The target was Mobilization protein.

Target sequence: MSQSRHPDARIEELTAKKAQLDAQIAALDARRRLAQKKDEDRLKWLLGTLVFDRLSAEPALQSIVRRDLPDRLTQRDRDRGLWQILFPDTQEDRS

Starting nanobody (numbered sequentially along the chain): DVQLVESGGGLVQPGGSLRLSCAASESISSVLSMAWYRQGPGEQRELVAVIVREVLGMYADSVKGRFTISRDNAKNMVYLLMSNLRPEDTAVYYCNRASGGPWGQGTQVTVSS

The two are predicted to dock like this:
């Protein structure tokens, strides 16, 4: 009759394999999130620079930004002068 | 029409620094954003940095942390301070409005050992 493995040794082996697979999954997920963040940042760069380029020359774009930007600004953003960077010597529309 | 003249390029070793200058023929104080572009050998011209007013600099990922854009509206000048230069930064550099427009001759930057 041949031998059998001790149950504790088998459980330890399977636990180690599970931990290894869990670590591989976490590493792949982290890489996926990093790639998604890079794509998001690239789109923000492209869209943001396009808006800055067009803002002074396009009244329709100015109207949209003046209307909608105040709802997105925090008080800290206002204290830092972010509105005045875009629209010097003007006030937000707060109606 | 605003004419723009770039200068300050040259040959530099990897890790070196250069400061590019751009002189505008007319006042740029009313222009919201100014930019530096570059075009490497066989490549399309790409946007490298944008300055909004004299305050907010924005950068392509490839140069972030190494390049600094600035402008002096009183002198009608735009600058690009380039540090820790790499061979892949080799290009003709152009300044313009962020919308583009007529291009100057640019200034050649060559990073080579």

All structures and all effects on binding described here came from computation, and none was measured.

Trial 1 combined the CDR2 edits R53W, M58I and Y59L, and was expected to hurt binding severely relative to the starting design. In that design, binder R53 hydrogen-bonded to the backbone of target I85 and L86 and lay against target I85 and P88. Binder M58 packed on target W45 and F52, while binder Y59 only grazed target W45. The variant could not be placed reliably, so its contacts were unknown. Tryptophan lacks arginine's flexible reach and branched isoleucine is shorter than methionine, so either could have disturbed the fit.

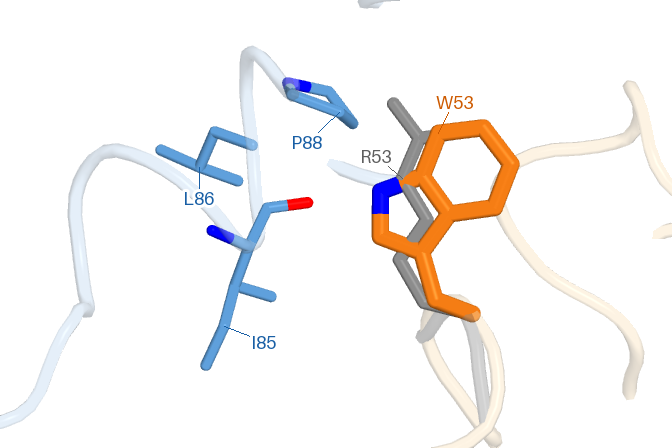
R53W near target I85, L86 and P88, with the variant laid onto the earlier pose and, as in all close-ups, the old side chain gray, the new one orange and target residues blue. Here and below, any dashes link polar atoms that lie close in one sampled model; a bond that most other predictions lack is treated as absent in the text.

Trial 2 introduced V52E and M58K in CDR2 and S99L in CDR3, and was expected to hurt greatly. Binder V52 and M58 had both rested on target F52, and binder S99 had hydrogen-bonded to target D53 through its side chain and backbone. No dependable pose emerged. Placing charges against an aromatic surface was plausibly costly, as was removing the serine hydroxyl.

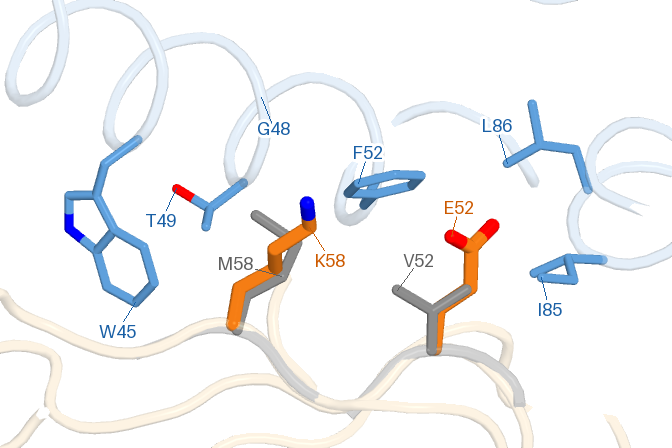
M58K and V52E, overlaid on the earlier pose, near target W45, T49 and F52.

In trial 3, the CDR3 edits A98Y and G100R were expected to help, and the variant replaced the starting design as the incumbent. Binder A98 had packed on target D53, which the tyrosine barely reached. Binder G100 had made no steady contact, and the arginine sat near the like charge of target R54. These contacts did not explain the gain.

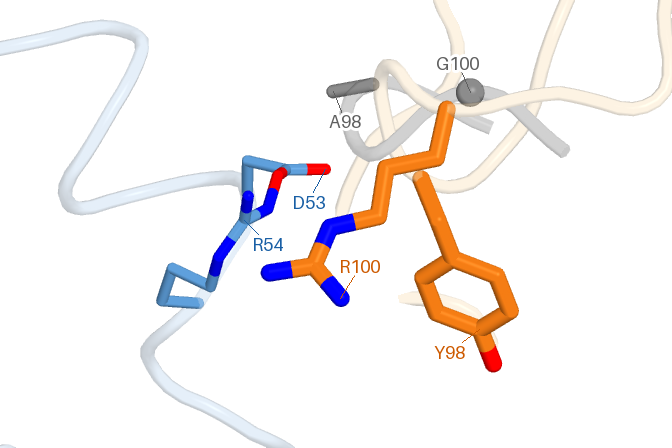
A98Y and G100R beside target D53 and R54.

Trial 4 paired V55M in CDR2 with S99R, and the pair was expected to hurt. Binder V55 had made a hydrophobic contact with target I85, and binder S99 had held target D53. The variant's pose was too uncertain to interpret. Although arginine can pair with aspartate, it may have been too long for a site that suited serine, and it added positive charge near target R54.

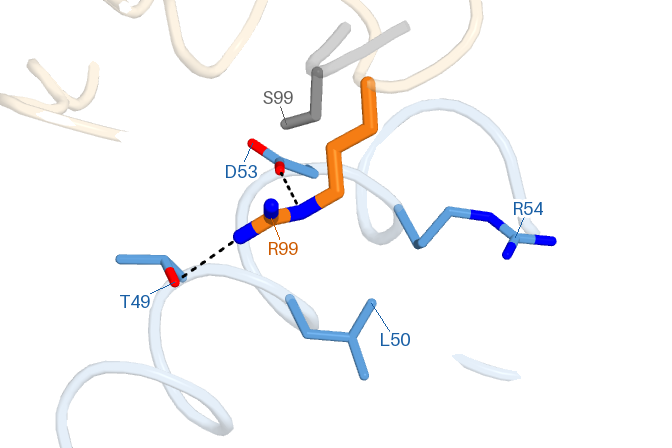
S99R with target T49, L50, D53 and R54.

Trial 5 made S33Y in CDR1 together with R53M and R100H, a set expected to hurt considerably. Binder S33 had lightly touched target F52 and D53, where a tyrosine ring would need much more room. Methionine at binder position 53 could not donate arginine's hydrogen bonds to the target backbone, although histidine at 100 might have eased repulsion from target R54. Without a credible pose, these effects remained conjecture.

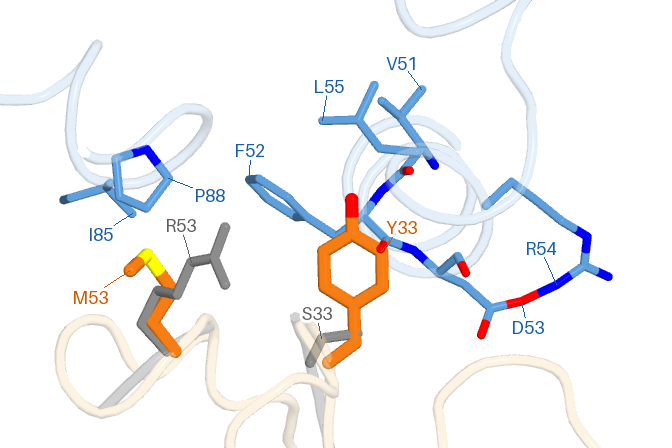
R53M and S33Y, superposed on the earlier pose, near target F52, D53, I85 and P88.

For trial 6, the edits V52M, R53G and S99G were expected to hurt badly. The glycines removed the binder side chains that had bonded to the backbone of target I85 and L86 and to target D53, while methionine lengthened the side chain facing target F52. No reliable complex was obtained. Losing polar anchors in both CDR2 and CDR3, while making those loops more flexible, was a likely cause.

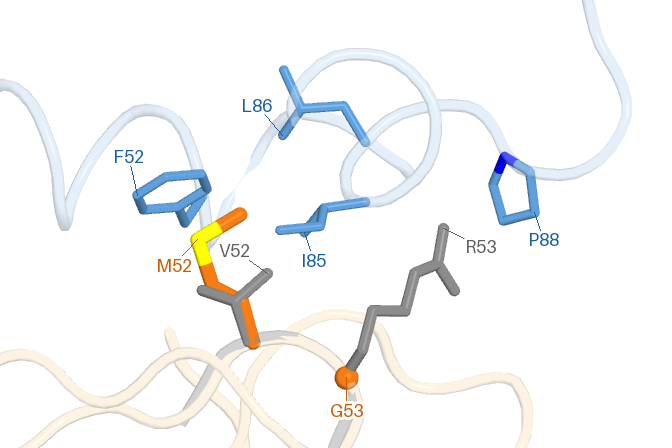
R53G and V52M, laid onto the earlier pose, with target F52, I85, L86 and P88.

Trial 7 brought G57S in CDR2 and R97W in CDR3, which were expected to help and were carried forward. Neither glycine nor serine at binder position 57 contacted the target steadily, and the tryptophan, like the arginine before it, only brushed target D53. Elsewhere, binder L56 began to pack on target I85. The benefit may have come indirectly, through the shapes of the loops.

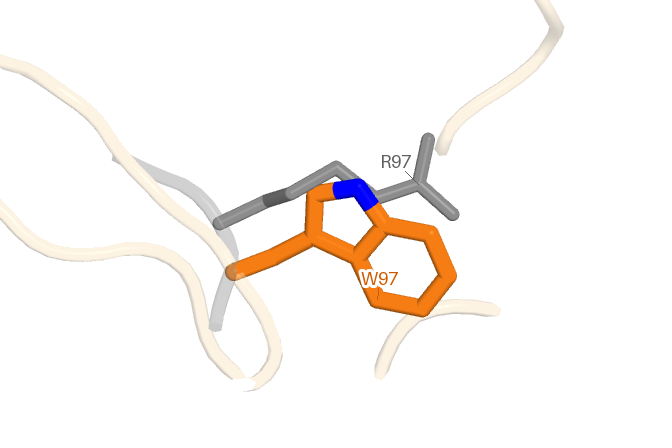
R97W, with no target residue close enough to be drawn.

Trial 8 combined L32I in CDR1 with V52I, Y59F and Y98N; this was expected to help, and the variant became the incumbent. Binder L32 had packed on target F52 and L55, whereas I32 kept the L55 contact and formed a backbone hydrogen bond to target S56. The extra carbon of binder I52 let it span target F52 and I85. Binder position 59 still only grazed target W45, and N98 gave up the packing that tyrosine had by then made on target R54 and A57.

Binder R53 and L56 also lost their packing on target I85, and binder S33 lost a hydrogen bond to the backbone of target F52. The new contacts of the isoleucines plausibly outweighed these losses, though neither edit was tested alone.

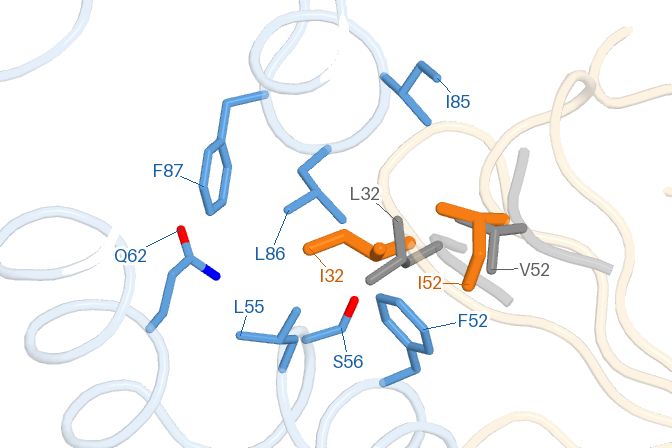
L32I and V52I near target F52, L55, S56 and I85.

Trial 9 consisted of R53Q and S99K and was expected to hurt. Glutamine preserved the arginine's hydrogen bond to the backbone of target L86 and its packing on target P88. Lysine, by contrast, barely reached target D53 and R54, to which binder S99 had been hydrogen-bonded. Binder R100 also stopped packing on target R54. A new backbone bond from binder N98 to target D53 and renewed packing of binder L56 on target I85 evidently did not compensate. The contacts pointed more to the lysine than to the glutamine.

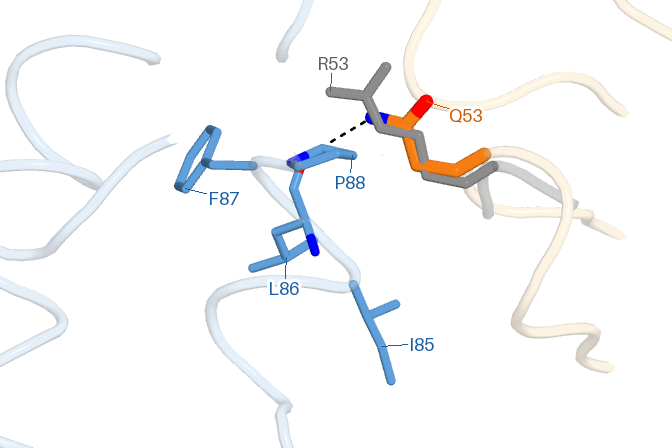
R53Q beside target I85, L86, F87 and P88.

In trial 10, I32L, S33A and W97R were together expected to hurt. Binder L32 spread across target F52, L55 and L86 but lacked the backbone hydrogen bond to target S56. Binder A33 packed on target F52 as serine had, and R97 stayed peripheral. Binder S99 lost its bond to target R54, and binder R100 lost a salt bridge to target E58. Broader hydrophobic contact apparently did not repay these polar losses.

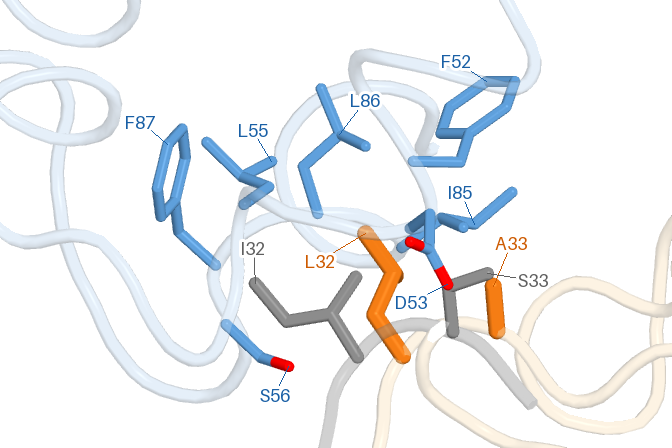
I32L and S33A with target F52, L55, S56 and L86.

Trial 11 applied I32L, S33T and R100K, which were expected to hurt. Binder L32 again missed the bond to target S56, although binder T33 added one to the backbone of target F52. Binder K100 remained near the positive charge of target R54, without arginine's packing on that residue or its salt bridge to target E58. The bond from binder S99 to target R54 also disappeared. Arginine's broad, flat guanidinium group may have suited this site better than lysine's amine.

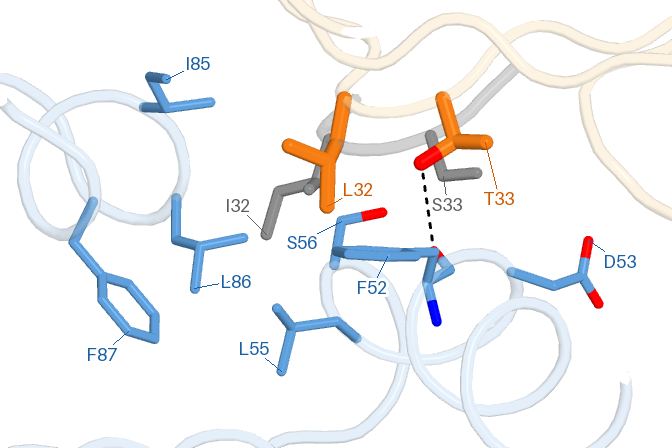
I32L and S33T near target F52, D53, L55 and S56.

The edits of trial 12, I32M, S33M and W97N, were expected to hurt. Binder M32 packed on target F52, L55 and L86, binder M33 reached target F52 and D53, and binder N97 scarcely touched the target. As with leucine, wider packing at position 32 came without the backbone bond to target S56. This suggested that branching near the backbone in isoleucine helped to position CDR1, although position 33 had also changed in each comparison.

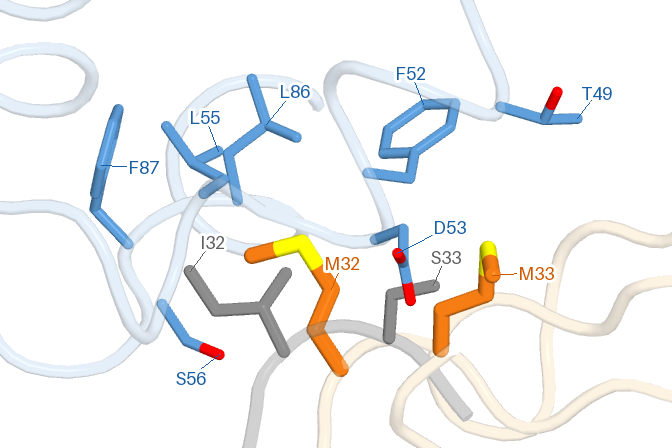
I32M and S33M with target F52, D53, L55 and L86.

Trial 13 combined S33K, V50I in CDR2, F59L and N98K, and was expected to hurt markedly. Binder K33 formed a salt bridge with target D53, and binder I50 extended valine's contact with target T49 to F52. Binder L59 remained marginal, while K98 had no steady contact. Binder S99 and R100 both lost their contacts with target R54. The larger side chains at 33 and 50 may have displaced CDR3, at a cost the new salt bridge could not cover.

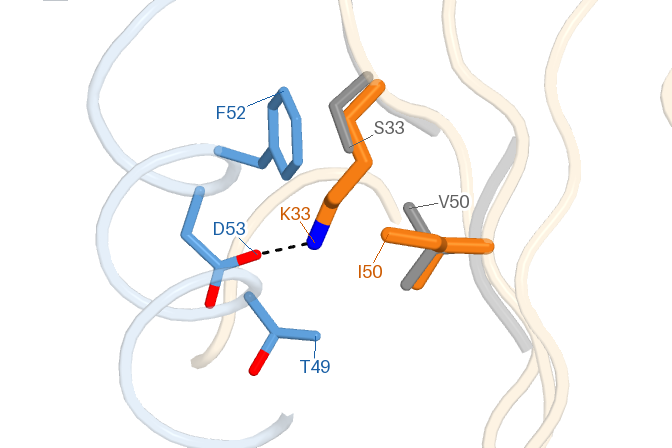
S33K and V50I beside target T49, F52 and D53.

Trial 14 made F59L and N98D, which were expected to leave binding essentially unchanged, and the incumbent was retained. Leucine grazed target W45 just as phenylalanine had. Binder N98 had been only loosely engaged, and aspartate there approached the like charge of target D53 with no evident net penalty. This tolerance suggested that F59L had not driven the loss in trial 13.

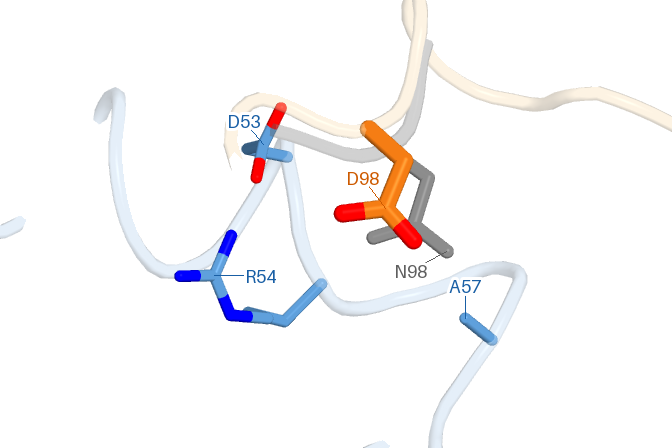
N98D near target D53, R54 and A57.

With S33L and S99R, trial 15 was expected to hurt substantially. Binder L33 packed on target T49 and D53 as well as F52, and binder N98 gained a backbone bond to target D53. However, binder R99 lost the serine's hydrogen bonds and faced the positive charge of target R54, on which binder R100 no longer packed. Extra bulk at position 33 again coincided with a looser CDR3, though the arginine alone could have caused that.

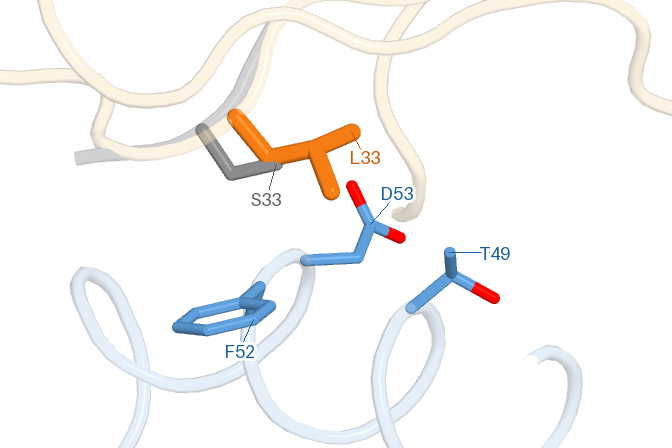
S33L with target T49, F52 and D53.

Trial 16 introduced R53Y, F59D and S99D, with the expectation that they would hurt heavily. The edits replaced the arginine bonded to the backbone of target L86, put a charge near target W45, and set a carboxylate where serine had bonded to target D53. The variant had no trustworthy pose, so repulsion between the aspartates and loss of the CDR2 anchor remained inferences.

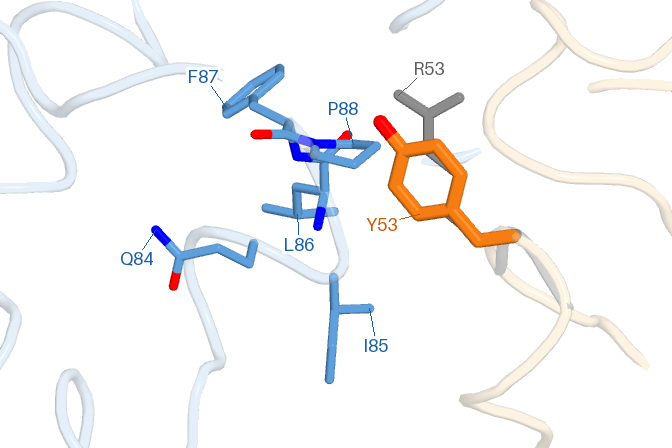
R53Y, overlaid on the earlier pose, near target I85, L86 and P88.

Trial 17 combined V31I in CDR1 with F59Y and N98Y; the set was expected to help and gave a new incumbent. Binder positions 31 and 59 still only skimmed target S56 and W45, respectively. Binder Y98, unlike the loosely placed asparagine, packed on target R54, A57 and E58 and hydrogen-bonded to E58. A ring tipped with a hydroxyl could supply both kinds of contact, making it the likeliest source of the gain, even as binder S99 lost its bond to target R54. Trial 8 had therefore perhaps improved despite removing this tyrosine.

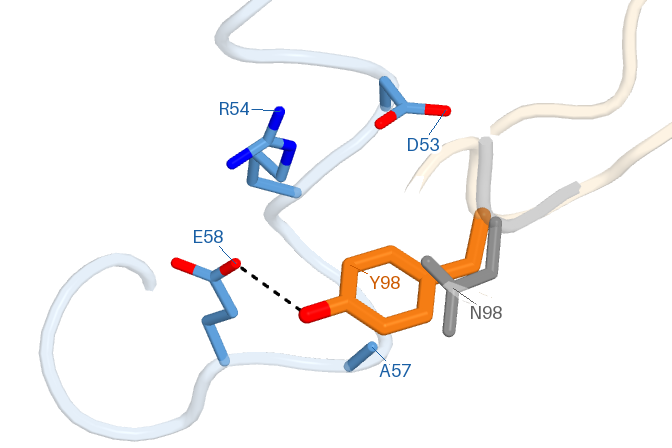
N98Y beside target D53, R54, A57 and E58.

Trial 18 paired Y98R with S99D and was expected to hurt sharply. Binder R98 barely touched target D53 and A57, forfeiting the tyrosine's packing and its bond to target E58. Binder D99 formed a salt bridge with target R54 but faced target D53 with a like charge in place of hydrogen bonds. A new bond from binder framework residue Y37 to target D53 and packing of binder R53 on target I85 appeared insufficient to offset this.

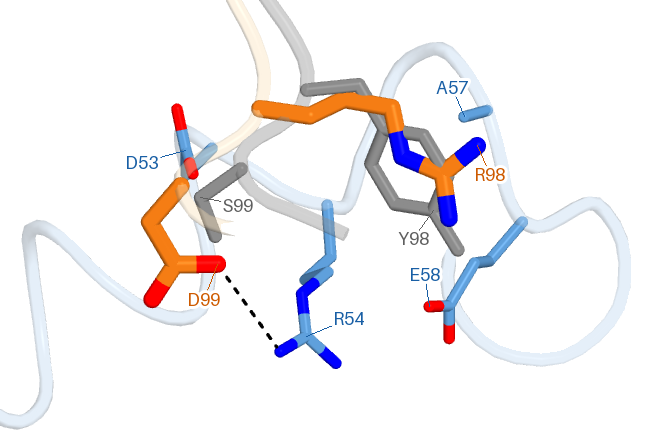
Y98R and S99D with target D53, R54, A57 and E58.

The best design overall was that of trial 17, which carried V31I, L32I, V52I, G57S, R97W, A98Y and G100R. It was predicted to bind far better than the starting design, and its modelled interface was of moderate confidence.

Final sequence: DVQLVESGGGLVQPGGSLRLSCAASESISSIISMAWYRQGPGEQRELVAVIIREVLSMYADSVKGRFTISRDNAKNMVYLLMSNLRPEDTAVYYCNWYSRGPWGQGTQVTVSS

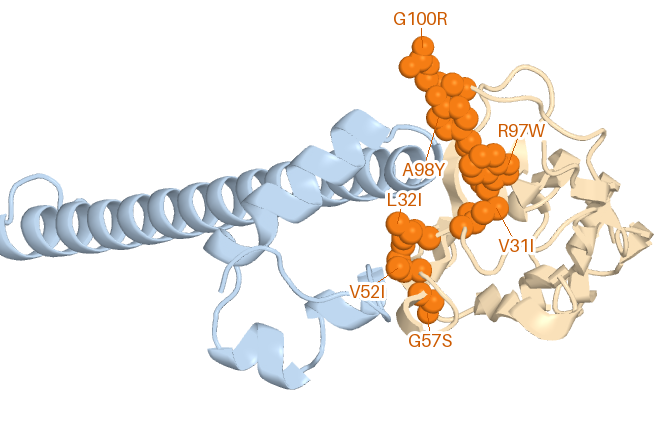
The whole final complex, with the target pale blue, the binder pale orange and side chains that differ from the start as orange spheres.

The predictions favored nonpolar side chains over the target's hydrophobic surface: binder L47, V50 and M58 across target W45, T49 and F52, and binder I52 and V55 around target F52 and I85. In CDR1 they favored isoleucine at 32, packed on target L55 with its backbone bonded to S56, beside a small serine at 33. Binder R53 supplied a long hydrogen-bond donor to the backbone of target L86. In CDR3 they favored the compact hydroxyl of S99 against target D53, W97 on target S56 and A57, and Y98 and R100 engaging target R54 and E58. Binder position 59 was peripheral and tolerated several nonpolar or aromatic side chains.

The predictions disfavored charge against the target's aromatic residues, bulk at binder position 33, replacement of binder R53 or S99, and added packing or salt bridges that came at the expense of existing hydrogen bonds. Because every trial combined edits, these preferences were inferred from recurring patterns rather than isolated effects.